Target, the 8-oxo-dGTP pyrophosphatase MutT (NUDIX family) from Nocardioides: MTVAFALVPASYVYLLREGGTGTEVLLQQRGPVPYMPGHWAAAAAGHVEPGETAYDAARREALEELGITDVALDFAFTMQRSQFGPAIEERVDWFFTARSWLGEPRVVEPEKAARLGWYALDALPEPMVPHEAYALAHLGSGVGYLTFGWGAPPHGGGPGRSIGAGSTARPQGGNP

Starting design, a 68-residue minibinder: SDYDEEEFESDENFEEVQKFLRSQLKESGGKHAEIIEKLLALMRKYHKEGDYKALMALMDKAWSILRQ

The site centres on a proline-rich target loop carrying Pro32, Pro34 and Pro37, together with the stretch from Pro110 to Arg115. The binder meets it mainly through helices 1, 2 and 4. All structures and outcomes here are predictions drawn from modelled interfaces, not measurements.

## Candidate 1

What happens with isoleucine in place of Glu16 and valine in place of Arg67, binder residues that touch the target's Pro37 and Pro110 respectively?

Result: The candidate ranks far below the starting design, and no reliable pose emerges. Both new residues are β-branched and may strain their helices, but their effects cannot be separated.

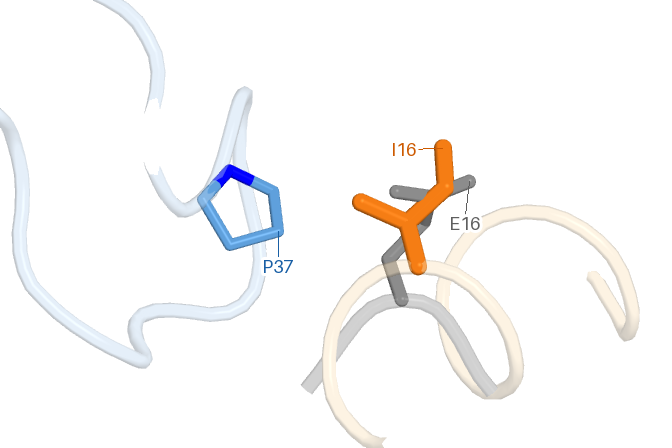
Isoleucine (orange) in place of Glu16 (gray), with target Pro37 (blue). Dashes in these pictures mark polar contacts in a single prediction; only those that persist from model to model count as bonds in the text.

## Candidate 2

What about tyrosine in place of both Glu16 and Phe20 on helix 2, where the glutamate meets target Pro37 and the phenylalanine lies against Gly31, Pro32 and Gly38?

Result: This is predicted to impair binding severely. The binder cannot be placed with confidence, so crowding by the added ring or hydroxyl is only a guess.

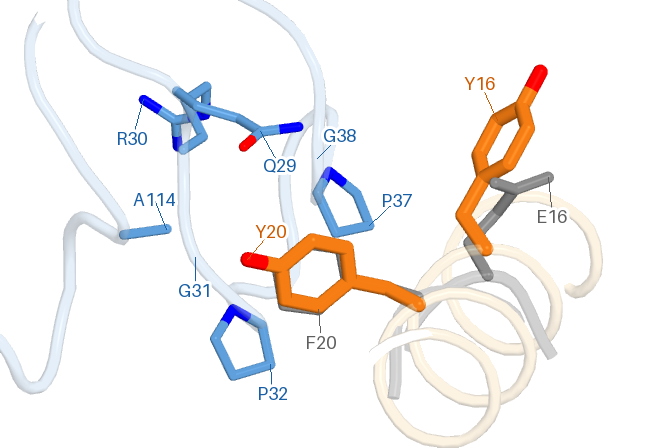
Tyrosines in place of Phe20 and Glu16, with target residues including Gly31, Pro32, Pro37 and Gly38.

## Candidate 3

Gln24 on helix 2 hydrogen-bonds to target Arg115, while Asp60 on helix 4 has no lasting target contact. How does the binder fare with glutamate in place of Gln24 and lysine in place of Asp60?

Result: It ranks higher and becomes the running best. Glu24 forms a salt bridge with Arg115, while binder Phe20 gains target Ala114 and binder Met56 reaches target Pro34. Charge pairing is the likely reason, though Lys60 may contribute.

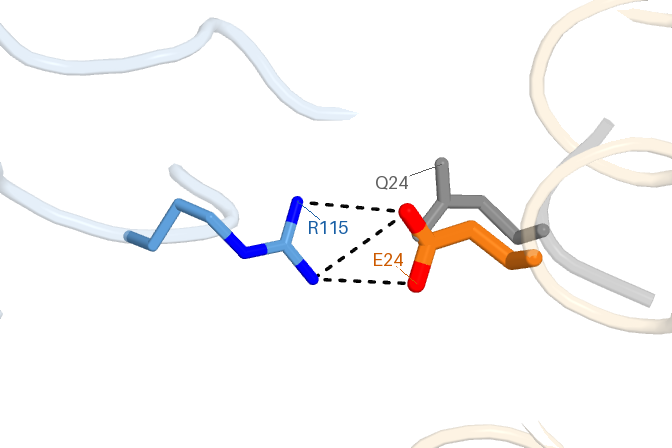
Glutamate in place of Gln24, with target Arg115.

## Candidate 4

Arg67 on helix 4 rests against target Pro110. What does serine in its place do?

Result: The modelled interaction gets weaker. Ser67 keeps no regular contact with the target, probably because it is too short to reach the proline.

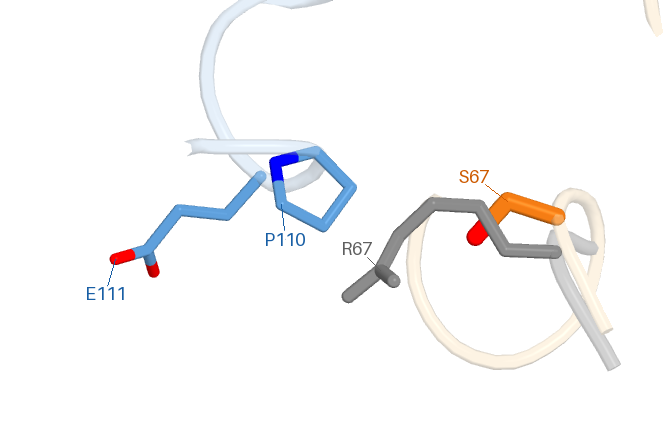
Serine in place of Arg67, with target Pro110 and Glu111.

## Candidate 5

What follows from asparagine in place of Glu16, which lies against target Pro37?

Result: The ranking is essentially unchanged, and Glu16 stays. Asparagine also touches Pro37, suggesting that this contact needs no negative charge.

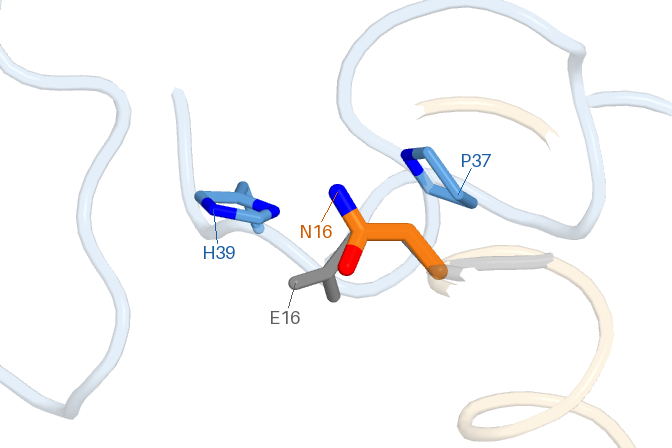
Asparagine in place of Glu16, with target Pro37 and His39.

## Candidate 6

Trp63 on helix 4 touches target Pro32, Glu111 and Ala114 and hydrogen-bonds to the backbone of Pro110. How does tyrosine in its place compare?

Result: It is computed to be highly unfavorable. Tyr63 keeps Pro32 and Glu111 but loses Ala114 and the hydrogen bond, so the smaller ring apparently cannot span the site as the indole does. Binder Asp2 also comes near the like-charged target Glu49.

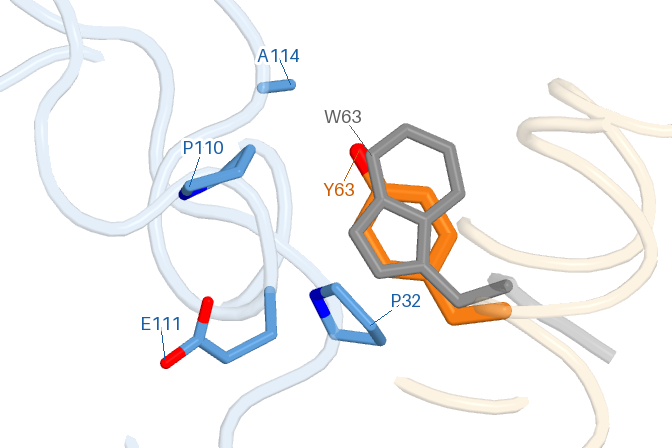
Tyrosine in place of Trp63, with target Pro32, Pro110, Glu111 and Ala114.

## Candidate 7

Glu7 on helix 1 touches target Pro34, and Glu24 pairs with target Arg115. What comes of isoleucine in place of Glu7 and glutamine in place of Glu24?

Result: The candidate ranks lower. Ile7 still meets Pro34, while Gln24 trades the salt bridge for a hydrogen bond. Losing the charge pair is a plausible cause, although isoleucine may share the responsibility.

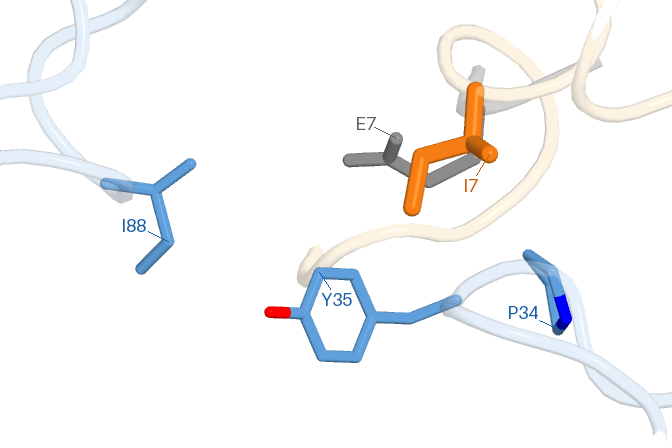
Isoleucine in place of Glu7, with target Pro34, Tyr35 and Ile88.

## Candidate 8

What about leucine in place of Glu7, beside target Pro34, as the sole substitution?

Result: Leucine is predicted to improve binding and is carried forward. It keeps the Pro34 contact, and binder Tyr3 now touches target Lys112. A nonpolar side chain that favors helices probably suits the proline ring better than a carboxylate does.

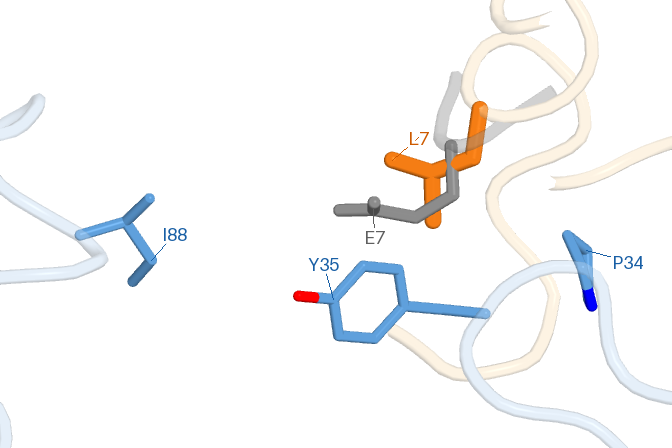
Leucine in place of Glu7, with target Pro34, Tyr35 and Ile88.

## Candidate 9

On helix 2, Val17 touches target Pro37 and Glu24 pairs with target Arg115. What happens with leucine in place of Val17 and tyrosine in place of Glu24?

Result: The modelled interaction gets much weaker. Leu17 reaches target Pro32 as well as Pro37, but binder Leu21 loses Pro32, and Tyr24 finds no steady partner. The missing salt bridge and crowding by Leu17 could both matter.

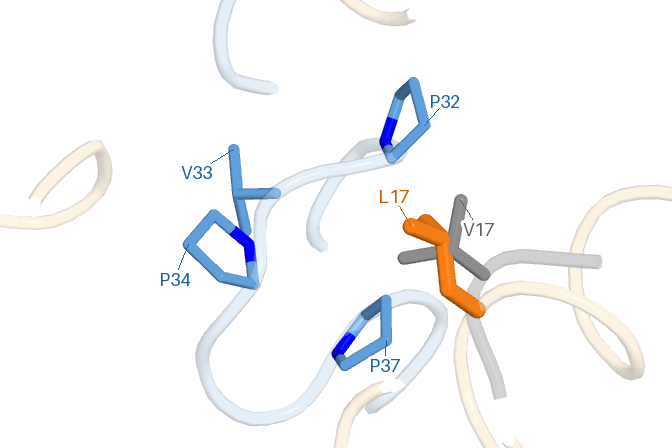
Leucine in place of Val17, with target Pro32, Val33, Pro34 and Pro37.

## Candidate 10

In the running best, Asp2 in the opening loop forms a salt bridge with target Arg30, and Leu21 on helix 2 sits against target Pro32. What do threonine in place of Asp2 and glutamate in place of Leu21 do?

Result: Together they rank far lower and yield no trustworthy pose. Removing a charge pair and putting a carboxylate into a nonpolar contact are both plausible costs.

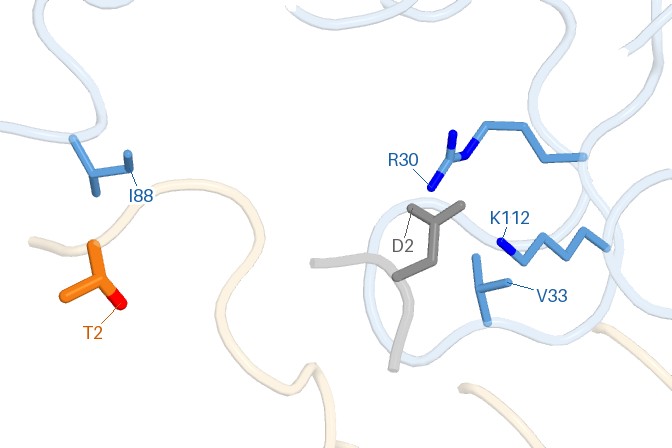
Threonine in place of Asp2, overlaid on the earlier design's pose, with target Arg30, Val33, Ile88 and Lys112.

## Candidate 11

Ser10, in a binder loop, has no lasting target contact, while Met59 on helix 4 touches target Pro32. How do aspartate in place of Ser10 and isoleucine in place of Met59 fare?

Result: The pair is computed to be favorable and joins the running best. Ile59 keeps Pro32, which binder Val17 now touches too. Binder Asp2 settles against target Tyr35, with a hydrogen bond between their backbones. The more rigid isoleucine may seat the binder better, but Asp10 could also play a part.

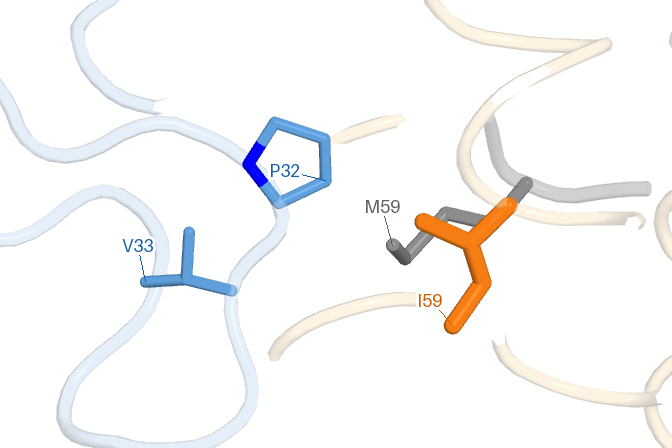
Isoleucine in place of Met59, with target Pro32 and Val33.

## Candidate 12

Tyr3, in the binder's opening loop, lies against target Val33 and Lys112. What is the effect of aspartate in its place?

Result: Predicted binding stays about the same, and Tyr3 is retained. Asp3 forms a salt bridge with Lys112, which may offset the lost ring packing.

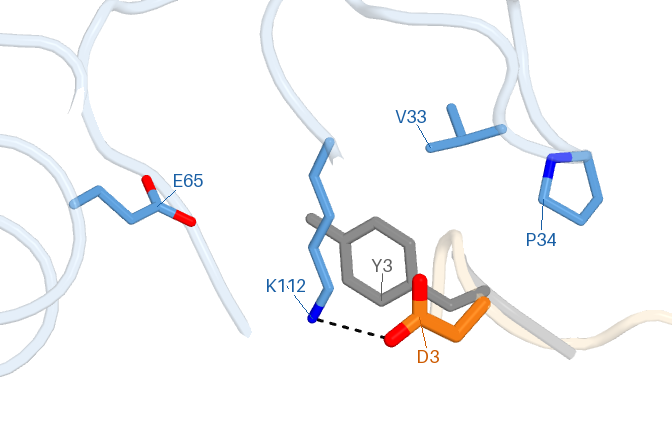
Aspartate in place of Tyr3, with target Val33, Pro34, Glu65 and Lys112.

## Candidate 13

Leu7 now touches target Pro34 and Ile88, while Glu12 on helix 2 has no regular target partner. What about isoleucine in place of Leu7 and aspartate in place of Glu12?

Result: This ranks lower. The pose shifts and Ile7 loses steady contact. Binder Asp2 and Tyr3 leave target Tyr35 and Val33 respectively, although binder Asn13 gains a hydrogen bond to the Pro34 backbone. Isoleucine's branching may fit poorly here, or aspartate may unsettle helix 2.

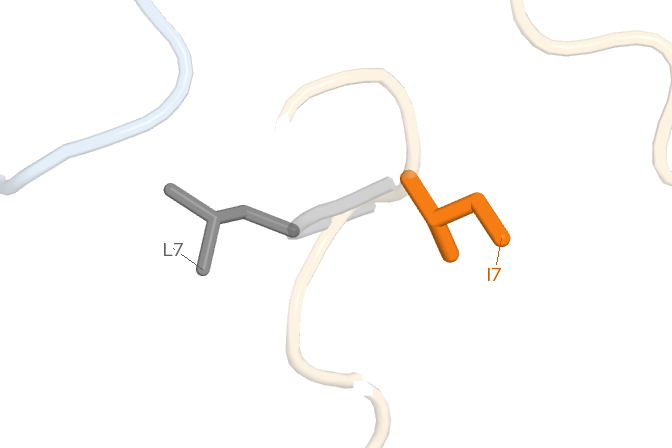
Isoleucine in place of Leu7, with the old binder overlaid on the new pose and no target residue near enough to draw.

## Candidate 14

What happens with methionine in place of Glu16, which touches target Pro37, and glutamine in place of Arg67, which touches target Pro110?

Result: The modelled interaction is little changed, so the running best stands. Both contacts persist, and Gln67 adds a hydrogen bond to the Pro110 backbone. Reach may matter more than charge at position 67, though opposing effects could be cancelling.

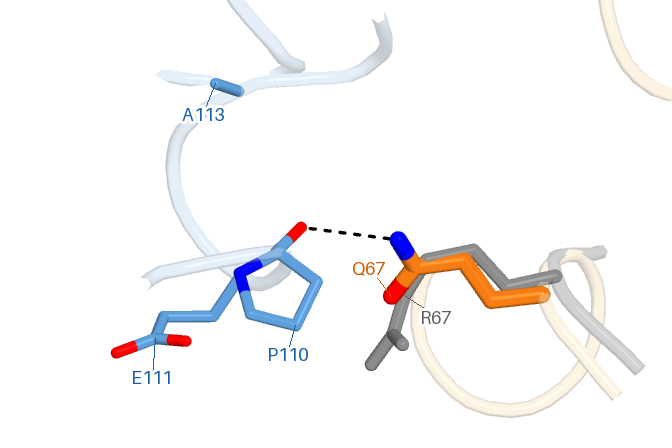
Glutamine in place of Arg67, with target Pro110, Glu111 and Ala113.

## Candidate 15

What does aspartate do in place of Leu7, the neighbour of target Pro34 and Ile88?

Result: It is predicted to impair binding. Asp7 holds Pro34 but not Ile88, and binder Asp2 parts from target Tyr35. A short, charged side chain seems ill suited to this nonpolar patch.

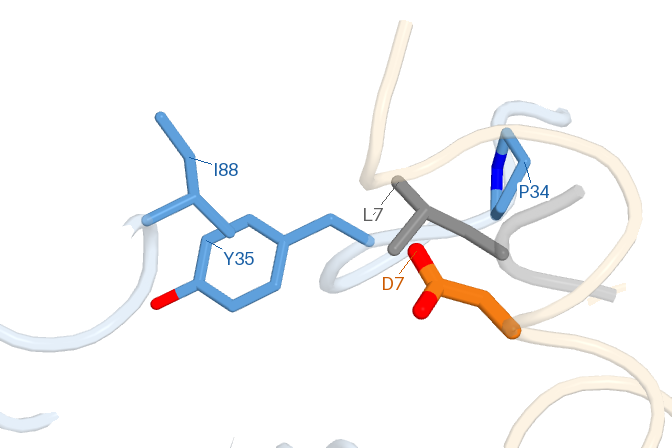
Aspartate in place of Leu7, with target Pro34, Tyr35 and Ile88.

## Candidate 16

Phe8 on helix 1 meets target Pro34, and Ile59 meets target Pro32. How do tyrosine in place of Phe8 and methionine in place of Ile59 compare?

Result: The pair is computed to be unfavorable. Both proline contacts survive, but the binder shifts and its Asp2 loses target Arg30 and Tyr35. Binder Tyr3 gains target Ile88 and binder Asp4 gains target Pro34, apparently too little to compensate. The contacts do not reveal which substitution drives the shift.

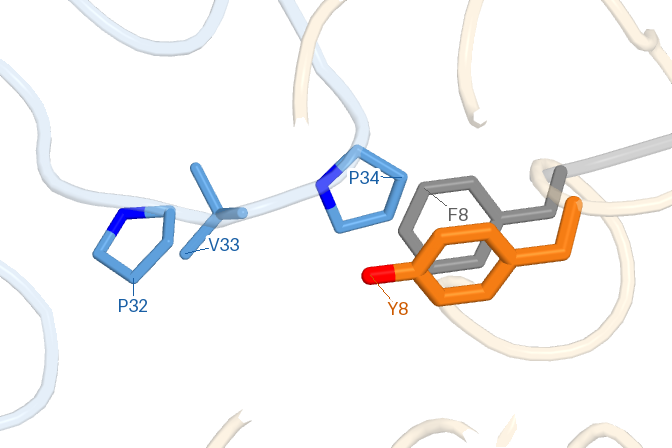
Tyrosine in place of Phe8, with target Pro32, Val33 and Pro34.

## Candidate 17

What comes of methionine in place of Glu12, which lacks a steady target contact, and isoleucine in place of Glu24, the salt-bridge partner of target Arg115?

Result: The candidate ranks far lower. Met12 finds no lasting partner, and Ile24 only grazes Arg115. In a shifted pose, binder Glu27 takes over the salt bridge, while binder Asp2 loses target Arg30 and Tyr35. This suggests that the placement of the acid matters, though Met12 is not tested alone.

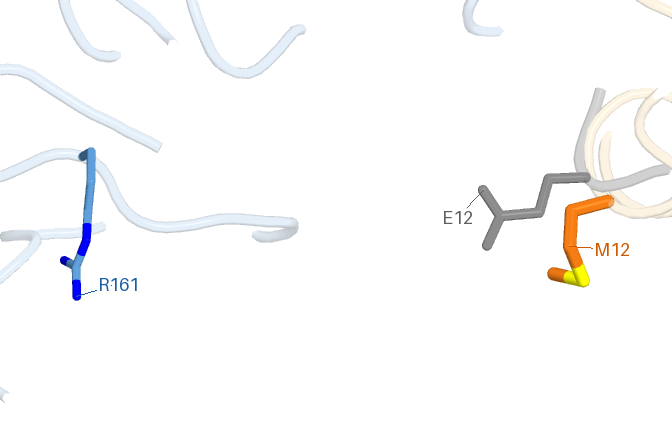
Methionine in place of Glu12, with target Arg161.

## The overall best

Candidate 11 is the overall best, ranking far above the start with a confidently predicted interface. It carries leucine in place of Glu7, aspartate in place of Ser10, glutamate in place of Gln24, isoleucine in place of Met59 and lysine in place of Asp60.

Final sequence: SDYDEELFEDDENFEEVQKFLRSELKESGGKHAEIIEKLLALMRKYHKEGDYKALMALIKKAWSILRQ

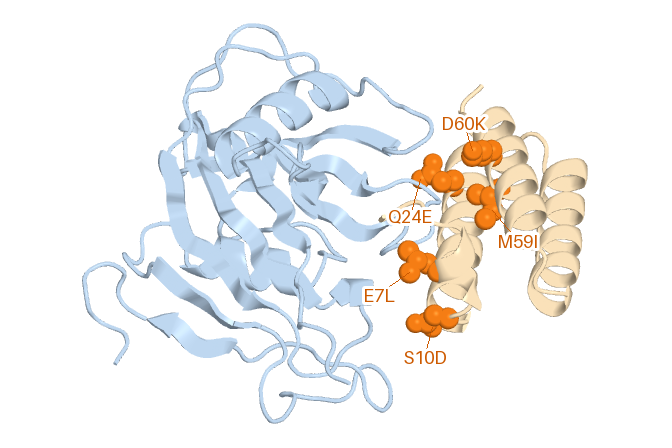
The whole final complex, with the target pale blue, the binder pale orange and side chains that differ from the start as orange spheres.

## What does this target want from a binder?

The predictions favor nonpolar cover for the target's proline-rich loop: binder Val17, Phe20, Leu21, Ile59 and Trp63 around target Pro32, and binder Leu7, Phe8 and Met56 against target Pro34. Single substitutions support leucine over an acid at position 7 and, strongly, tryptophan over tyrosine at 63.

Around that core, they favor glutamate at binder position 24 for target Arg115, aspartate at 2 for target Arg30 and Tyr35, and a side chain at 67 long enough to reach target Pro110. Position 3 accepts tyrosine or aspartate, and 16 tolerates asparagine.

They disfavor shrinking binder residues 63 or 67 to tyrosine and serine respectively. On the less certain evidence of paired substitutions, they also argue against removing the acid at 2 or 24, a charge at 21, tyrosine at 8 or 20, and β-branched residues at 7, 16 or 67.